Designing a minibinder against an Rrf2 family transcriptional regulator

The target is an Rrf2 family transcriptional regulator from Actinomycetes.

Target sequence: MASPQSTQFAVAVHVLTYLAGAGAGPGSQPGRLVGATELAASTQVTAVHVRRVLAPLREAGLLASTPGAHGGWRLLVDPADIRLDTVWRLVRGEEPVLAIHLPSPRCPVGRSIQDGLTQVDAEVARATEATLARTTVADLVPR

Starting binder sequence: NDDLWEEYEDDEVFFQVGVRDGRVKVYIEKDMEAEEFDYADATPAQLAQFSPAQRRALLLRVRRIRARVAAQ

Folding the sequences together gives this model.
């Protein structure tokens, strides 16, 4: 089944790009703050989901929130410096790209599959990161 | 001032309690709408947005915020 992790990356990129295009980034004066309800409307996911997706990005220092009615989210980093592989790693965390089951450690075939697919997963992750590294948030902002 | 804010979230509501201009403020998001009000001047309609469990969470945060302000 499709995991929430797959949509989390796309939603994260969408939010970062929206903030960049909305004047909610560094170098904007006066800088705009964008509320979670506006972000939820744009992404068509719940505000709860938006906040969950943004948590690792906030922790990494890509964006910050200000509380209250006059608050909201803003970028802390130039969108041209936010590569998509960085976002993907932050959202994915320690999750594998492939959904690998936990075979019996007492089965020789089980151990071989776990080791082998773990290696393949690492190769897939590296290839994915290499592809994503060629695109920044700034590249996605509409003209 | 940002250090004097606490928040709560569940599947129905997101709210924050803090201080602005010396007054305890409650910011609430529910049903894709957002509102902020002074806790001291809260109307019955504003308080009705909170379920019993959410109301307990609200009162706890208000109490903690008031205590932090009084300690300054």

All structures and all gains or losses in binding described here are computed predictions, with no measurement to confirm them.

1. The binder swaps Lys25Tyr + Glu36Leu come out ahead of the starting design in the prediction. Neither residue at 25 touches the target steadily. Leu36 still rests on target Ala69 but cannot make glutamate's hydrogen bond to its backbone. The pose shifts: binder Glu29 gains target Ala36 and Ala47, binder Arg20 reaches Ala69, and binder Glu9 leaves target Val48 and Arg51. The gain may reflect this reseating more than either new side chain. This variant becomes the running best.

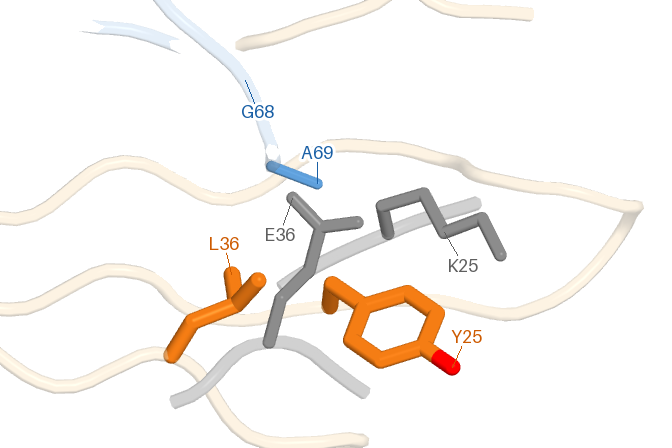
Glu36Leu and Lys25Tyr near target Gly68 and Ala69, with old side chains in gray, new ones in orange and target residues in blue. Each close-up shows one of several predicted models, with close polar atoms joined by dashes; only those that persist from model to model count as bonds in the text.

2. Glu9Leu + Leu36Glu comes out ahead of the running best in the prediction. Position 9 trades a salt bridge with target Arg52 for packing on target Val48, a natural partner for leucine. The restored Glu36 again hydrogen-bonds to the backbone of target Ala69, and binder Tyr27 settles on target Gly68 and Ala69 as binder Arg20 draws back. Either swap could account for the gain, and both are carried forward.

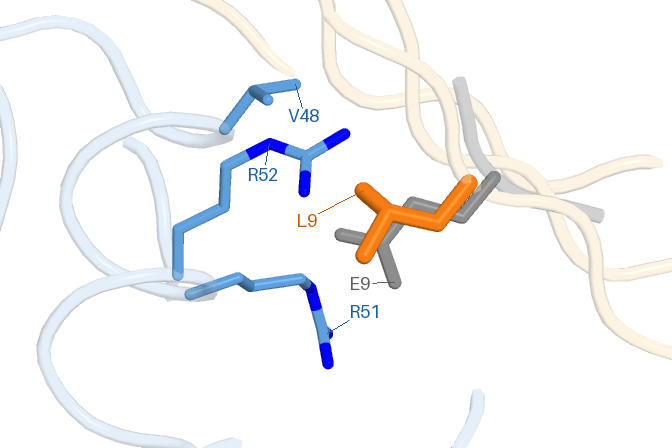
Glu9Leu beside target Val48, Arg51 and Arg52.

3. With Tyr27Leu + Glu33Leu, the design falls far behind in the prediction. The Tyr27 ring lies against target Gly68 and Ala69, whereas leucine only grazes Gly68. Position 33 skims target Thr37 either way, so the lost ring is the likelier cause. Such small target residues leave their backbone exposed, and a flat ring can cover it well.

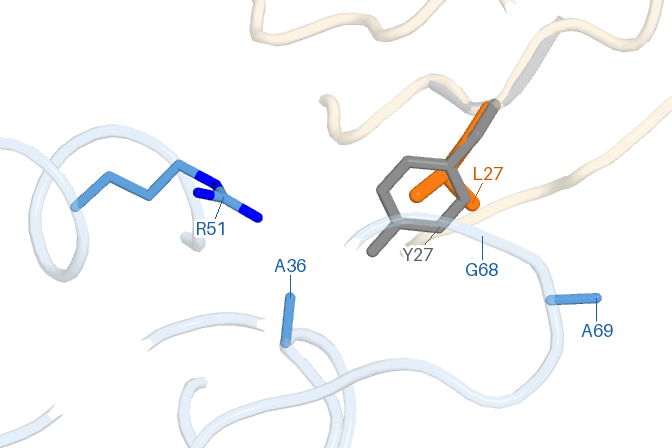
Tyr27Leu with target Ala36, Arg51, Gly68 and Ala69.

4. Val13Ile + Ala53Glu finishes about level with the running best in the prediction. Valine and isoleucine at 13 both just brush target Val48, and position 53, on a binder helix, has no lasting target contact. The interface is essentially unchanged, and neither swap is kept.

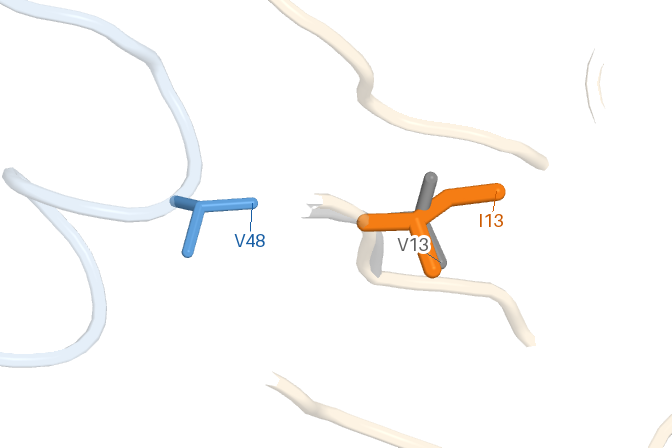
Val13Ile next to target Val48.

5. Leu9Val + Val13Pro comes out far behind in the prediction. No reliable pose emerges, so only the old contacts can guide us. Valine may be too short to reach target Val48 as Leu9 does, while proline restricts the backbone and may distort the binder loop leading into strand 2.

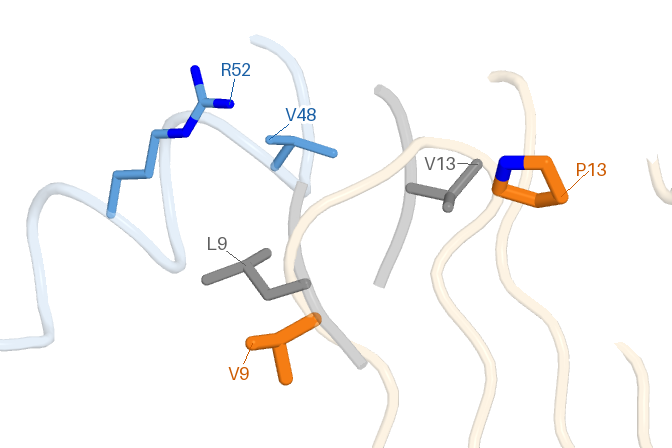
Leu9Val and Val13Pro with target Val48 and Arg52.

6. The prediction puts Phe14Gln + Glu36Tyr far behind, and the binder cannot be placed with confidence. The swaps remove the ring lying on target Arg51 and the carboxylate bonded to the backbone of target Ala69. Since an earlier design managed with leucine at 36, suspicion falls on the loss of Phe14, although tyrosine's bulk could also interfere.

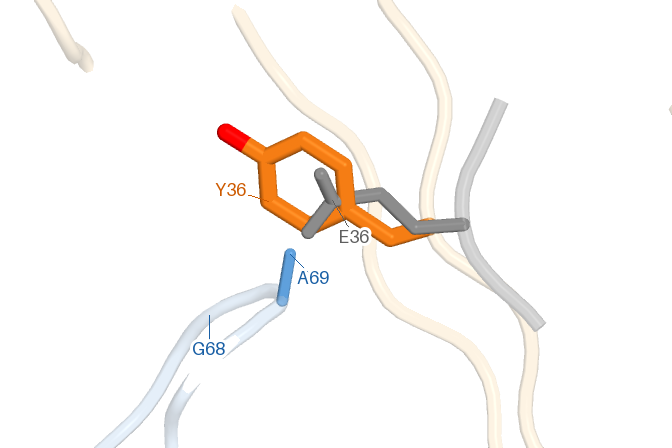
Glu36Tyr near target Gly68 and Ala69.

7. Asp31Phe + Met32Ala comes out behind in the prediction. The hydrogen bond from position 31 to target Ala47 survives, as it joins backbone to backbone. Met32, however, stretches across target Ala40, Gln44 and Val45, while alanine hardly reaches Thr37 and Ala40. Losing that long, flexible nonpolar side chain probably explains the setback.

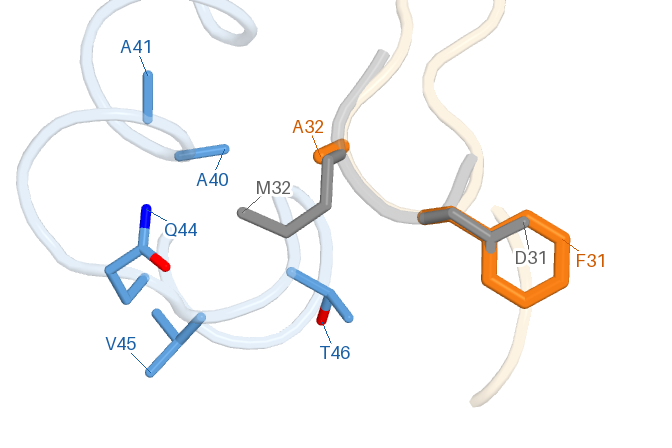
Met32Ala and Asp31Phe with target Ala40, Ala41, Gln44, Val45 and Thr46.

8. For Glu12Asp + Ala34Val + Glu36Lys, the predicted result is far behind the running best. Position 12 stays at the fringe of target Val48. Val34 loses the backbone hydrogen bond that Ala34 makes to target Thr37, and Lys36 gives up both the hydrogen bond and close packing at target Ala69. Binder Leu9 and Tyr27 also lose their packing, though binder Tyr25 reaches Ala69. The changes on strand 4 may unseat the wider sheet.

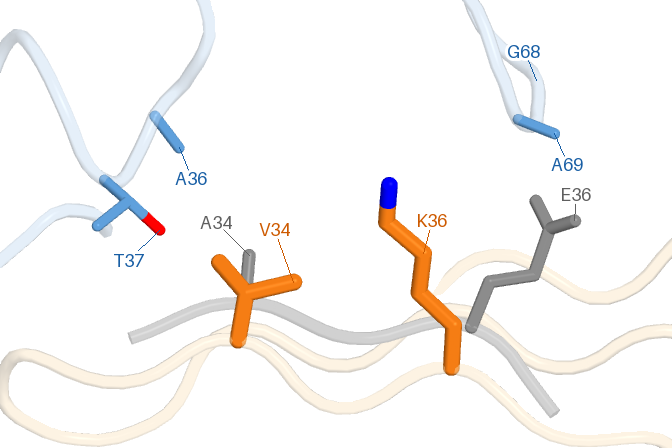
Ala34Val and Glu36Lys with target Ala36, Thr37, Gly68 and Ala69.

9. Phe14Tyr + Gln16Asp + Glu33Gly comes out ahead in the prediction. The swapped positions keep their contacts: Tyr14 lies on target Arg51, Asp16 touches target Pro67 and hydrogen-bonds to the Gly68 backbone, and Gly33 skims target Thr37. Elsewhere, binder Glu7 forms a salt bridge with target Arg58, binder Leu9 adds Arg51, and binder Tyr25 meets Gly68, while binder Ala34 loses its bond to Thr37. A subtly better fit seems likely, but no single swap can be credited. All three enter the running best.

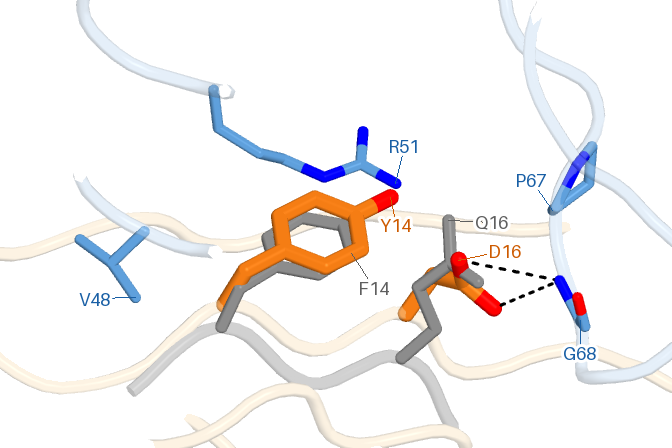
Gln16Asp and Phe14Tyr with target Val48, Arg51, Pro67 and Gly68.

10. Asp11Ala + Asp16Gly + Tyr25Trp lands behind in the prediction. Ala11 cannot form the salt bridge with target Arg52, and Gly16 has no side chain to offer target Pro67 and Gly68. The larger Trp25 does cover both of these, but binder Glu7 loses its salt bridge and binder Leu9 and Tyr27 lose some packing. The extra aromatic surface apparently fails to make up for the missing aspartates.

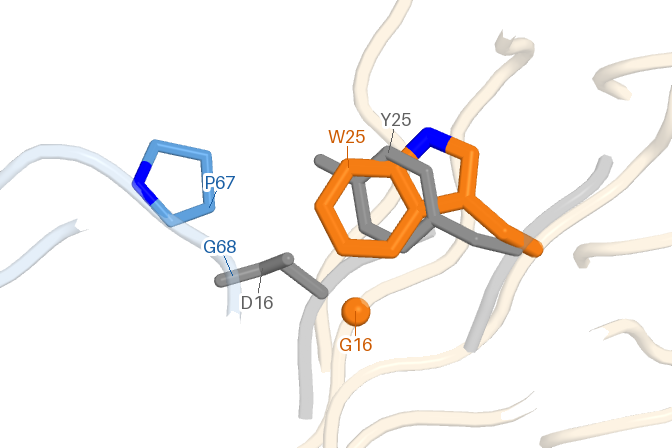
Tyr25Trp and Asp16Gly beside target Pro67 and Gly68.

11. In the prediction, Trp5Tyr + Tyr14His comes out behind. Tyr5 rests on target Pro67 as tryptophan does. His14 keeps the contact with target Arg51 and even adds a hydrogen bond, but binder Leu9 slips off that arginine. Both rings shrink, so reduced coverage may outweigh the new bond.

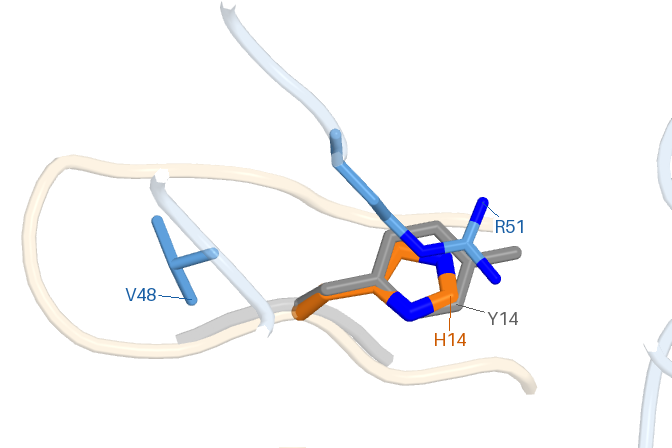
Tyr14His with target Val48 and Arg51.

12. Asp10Glu + Arg20Met ends up far behind in the prediction, with no dependable pose. Asp10 hydrogen-bonds to target Arg52 through its backbone, which glutamate shares, and Arg20 only skirts target Gly68, Ala69 and His70. These contacts do not explain so large a drop. One possibility is that the short aspartate helps shape its own loop.

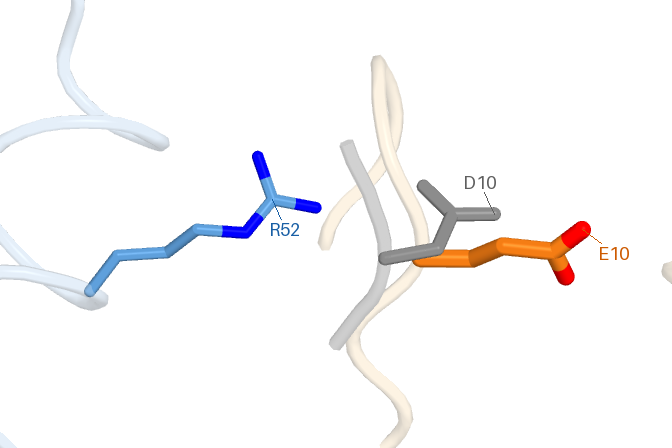
Asp10Glu near target Arg52.

13. The variant Asp11Gly + Tyr27Phe comes out behind in the prediction. Phe27 preserves the packing on target Gly68 and Ala69, but Gly11 forfeits the salt bridge with target Arg52. Binder Leu9 gains Arg52, while binder Glu29, Asp31 and Met32 each lose contact, including the backbone bond to target Ala47. As in variant 10, the missing Asp11 charge is a plausible cause, though the tyrosine hydroxyl may matter too.

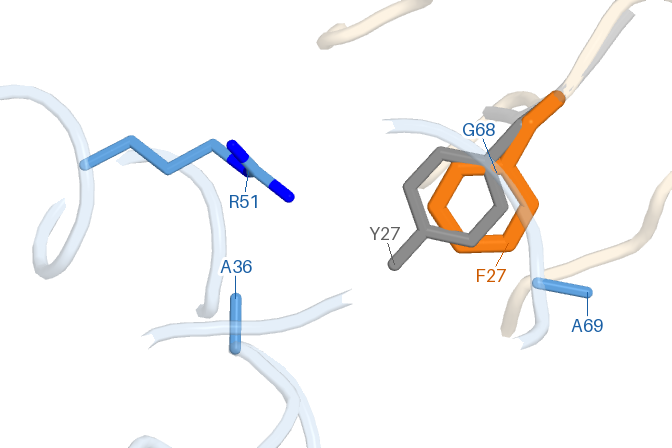
Tyr27Phe with target Ala36, Arg51, Gly68 and Ala69.

14. Glu7Asp + Glu29Leu + Ala34Leu trails far behind in the prediction, and its placement is uncertain. Glu29 fits against target Ala36 and Ala47 while pairing with target Arg51, and leucine cannot supply that charge. Asp7 may fall short of target Arg58, and Leu34 may crowd target Thr37. Any of these could contribute.

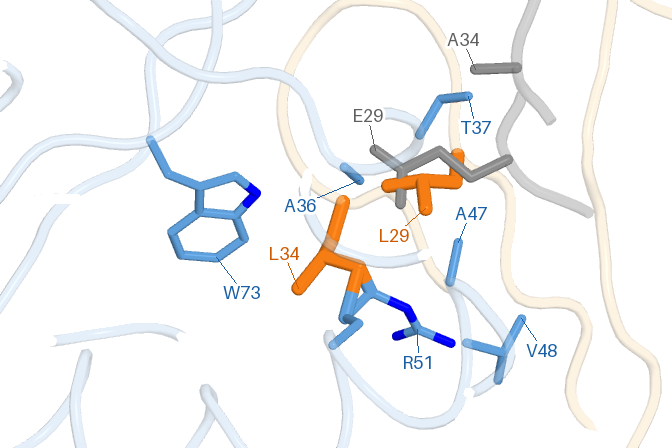
Glu29Leu and Ala34Leu with target Ala36, Thr37, Ala47, Val48, Arg51 and Trp73.

15. With Glu12Arg + Asp16Thr, the design comes out far behind in the prediction and has no convincing pose. Arg12 puts positive charge near target Val48, on an arginine-rich face that may repel it. Threonine, branched close to the backbone, may miss the hydrogen bond to target Gly68 that both glutamine and aspartate make from position 16.

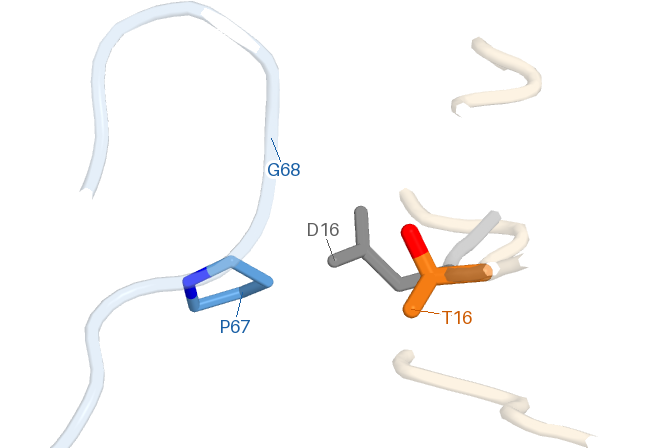
Asp16Thr beside target Pro67 and Gly68.

16. The prediction places Tyr27Glu + Asp31Gln far behind, without a trustworthy pose. Position 31 bonds to target Ala47 through its backbone and keeps that bond even as phenylalanine. The stronger suspect is therefore Glu27, which replaces the ring on target Gly68 and Ala69 with a charge that is costly to bury.

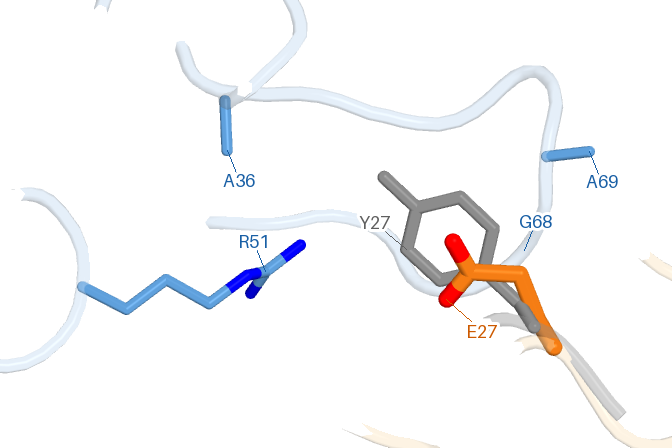
Tyr27Glu with target Ala36, Arg51, Gly68 and Ala69.

17. Glu7Arg + Tyr14Ala comes out far behind in the prediction, and no pose is well supported. Arg7 replaces the salt-bridge partner of target Arg58 with a like charge, and Ala14 removes the ring from target Arg51. Both changes plausibly hurt, but their shares cannot be separated.

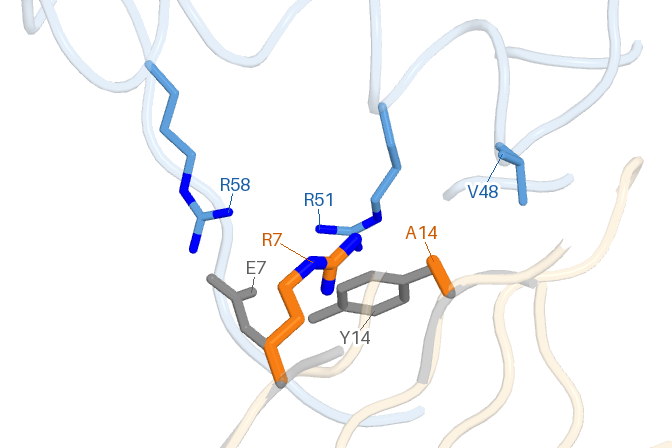
Glu7Arg and Tyr14Ala, laid onto the earlier design's pose, with target Val48, Arg51 and Arg58.

18. For Leu9His + Glu29Asp, the prediction is far behind the running best. His9 keeps target Val48 and Arg51, adds Arg52, and hydrogen-bonds to the Val48 backbone. Asp29 retains the salt bridge with Arg51 but loses the packing on target Ala36 and Ala47. Nearby, binder Asp31 exchanges its backbone bond to Ala47 for contact with target Thr46, and binder Met32 leaves target Ala40 and Gln44. Glutamate's length thus seems to matter as well as its charge, though burying a polar histidine may also carry a cost.

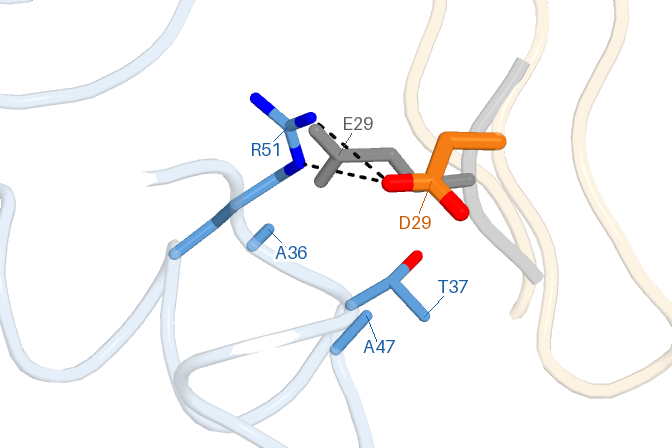
Glu29Asp with target Ala36, Thr37, Ala47 and Arg51.

The best design overall is variant 9, which carries Glu9Leu + Phe14Tyr + Gln16Asp + Lys25Tyr + Glu33Gly relative to the start. It comes out far ahead of the starting design in the prediction, with a confidently modelled interface.

Final binder sequence: NDDLWEEYLDDEVYFDVGVRDGRVYVYIEKDMGAEEFDYADATPAQLAQFSPAQRRALLLRVRRIRARVAAQ

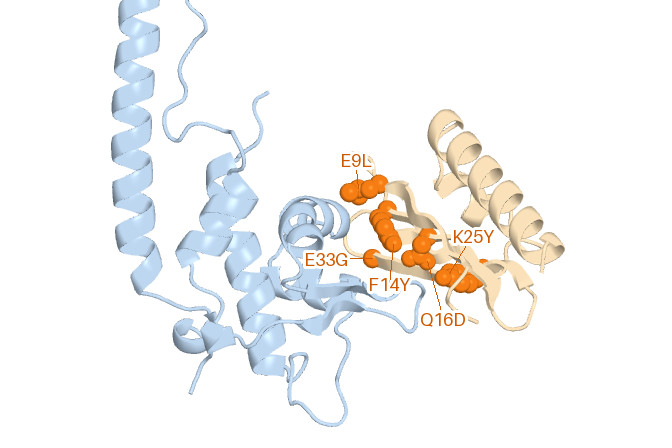
The whole final complex, with the target in pale blue, the binder in pale orange and side chains that differ from the start as orange spheres.

What this target wants must be inferred from combined swaps. Around target Arg51, Arg52 and Arg58, the predictions favor acidic partners: binder Glu29, Asp11 and Glu7, respectively. They also favor packing beside those charges, with Leu9 on target Val48 and Arg51 and a six-membered aromatic ring at 14, preferably in the company of the other variant 9 swaps, on Arg51.

Along the target's Pro67 to Ala69 loop, the predictions favor aromatic cover from binder Trp5, Tyr25 and especially Tyr27, with Asp16 and Glu36 hydrogen-bonding to the exposed backbone. At the target's Ala40 to Ala47 stretch, they favor the long nonpolar Met32 and a binder loop that holds the backbone of residue 31 against Ala47.

The predictions argue against removing the rings at 14 or 27, shortening residues 29 or 32, dropping the charge at 11, and placing positive charges near the target's arginines. An added hydrogen bond is no guarantee of better predicted binding when packing is lost around it.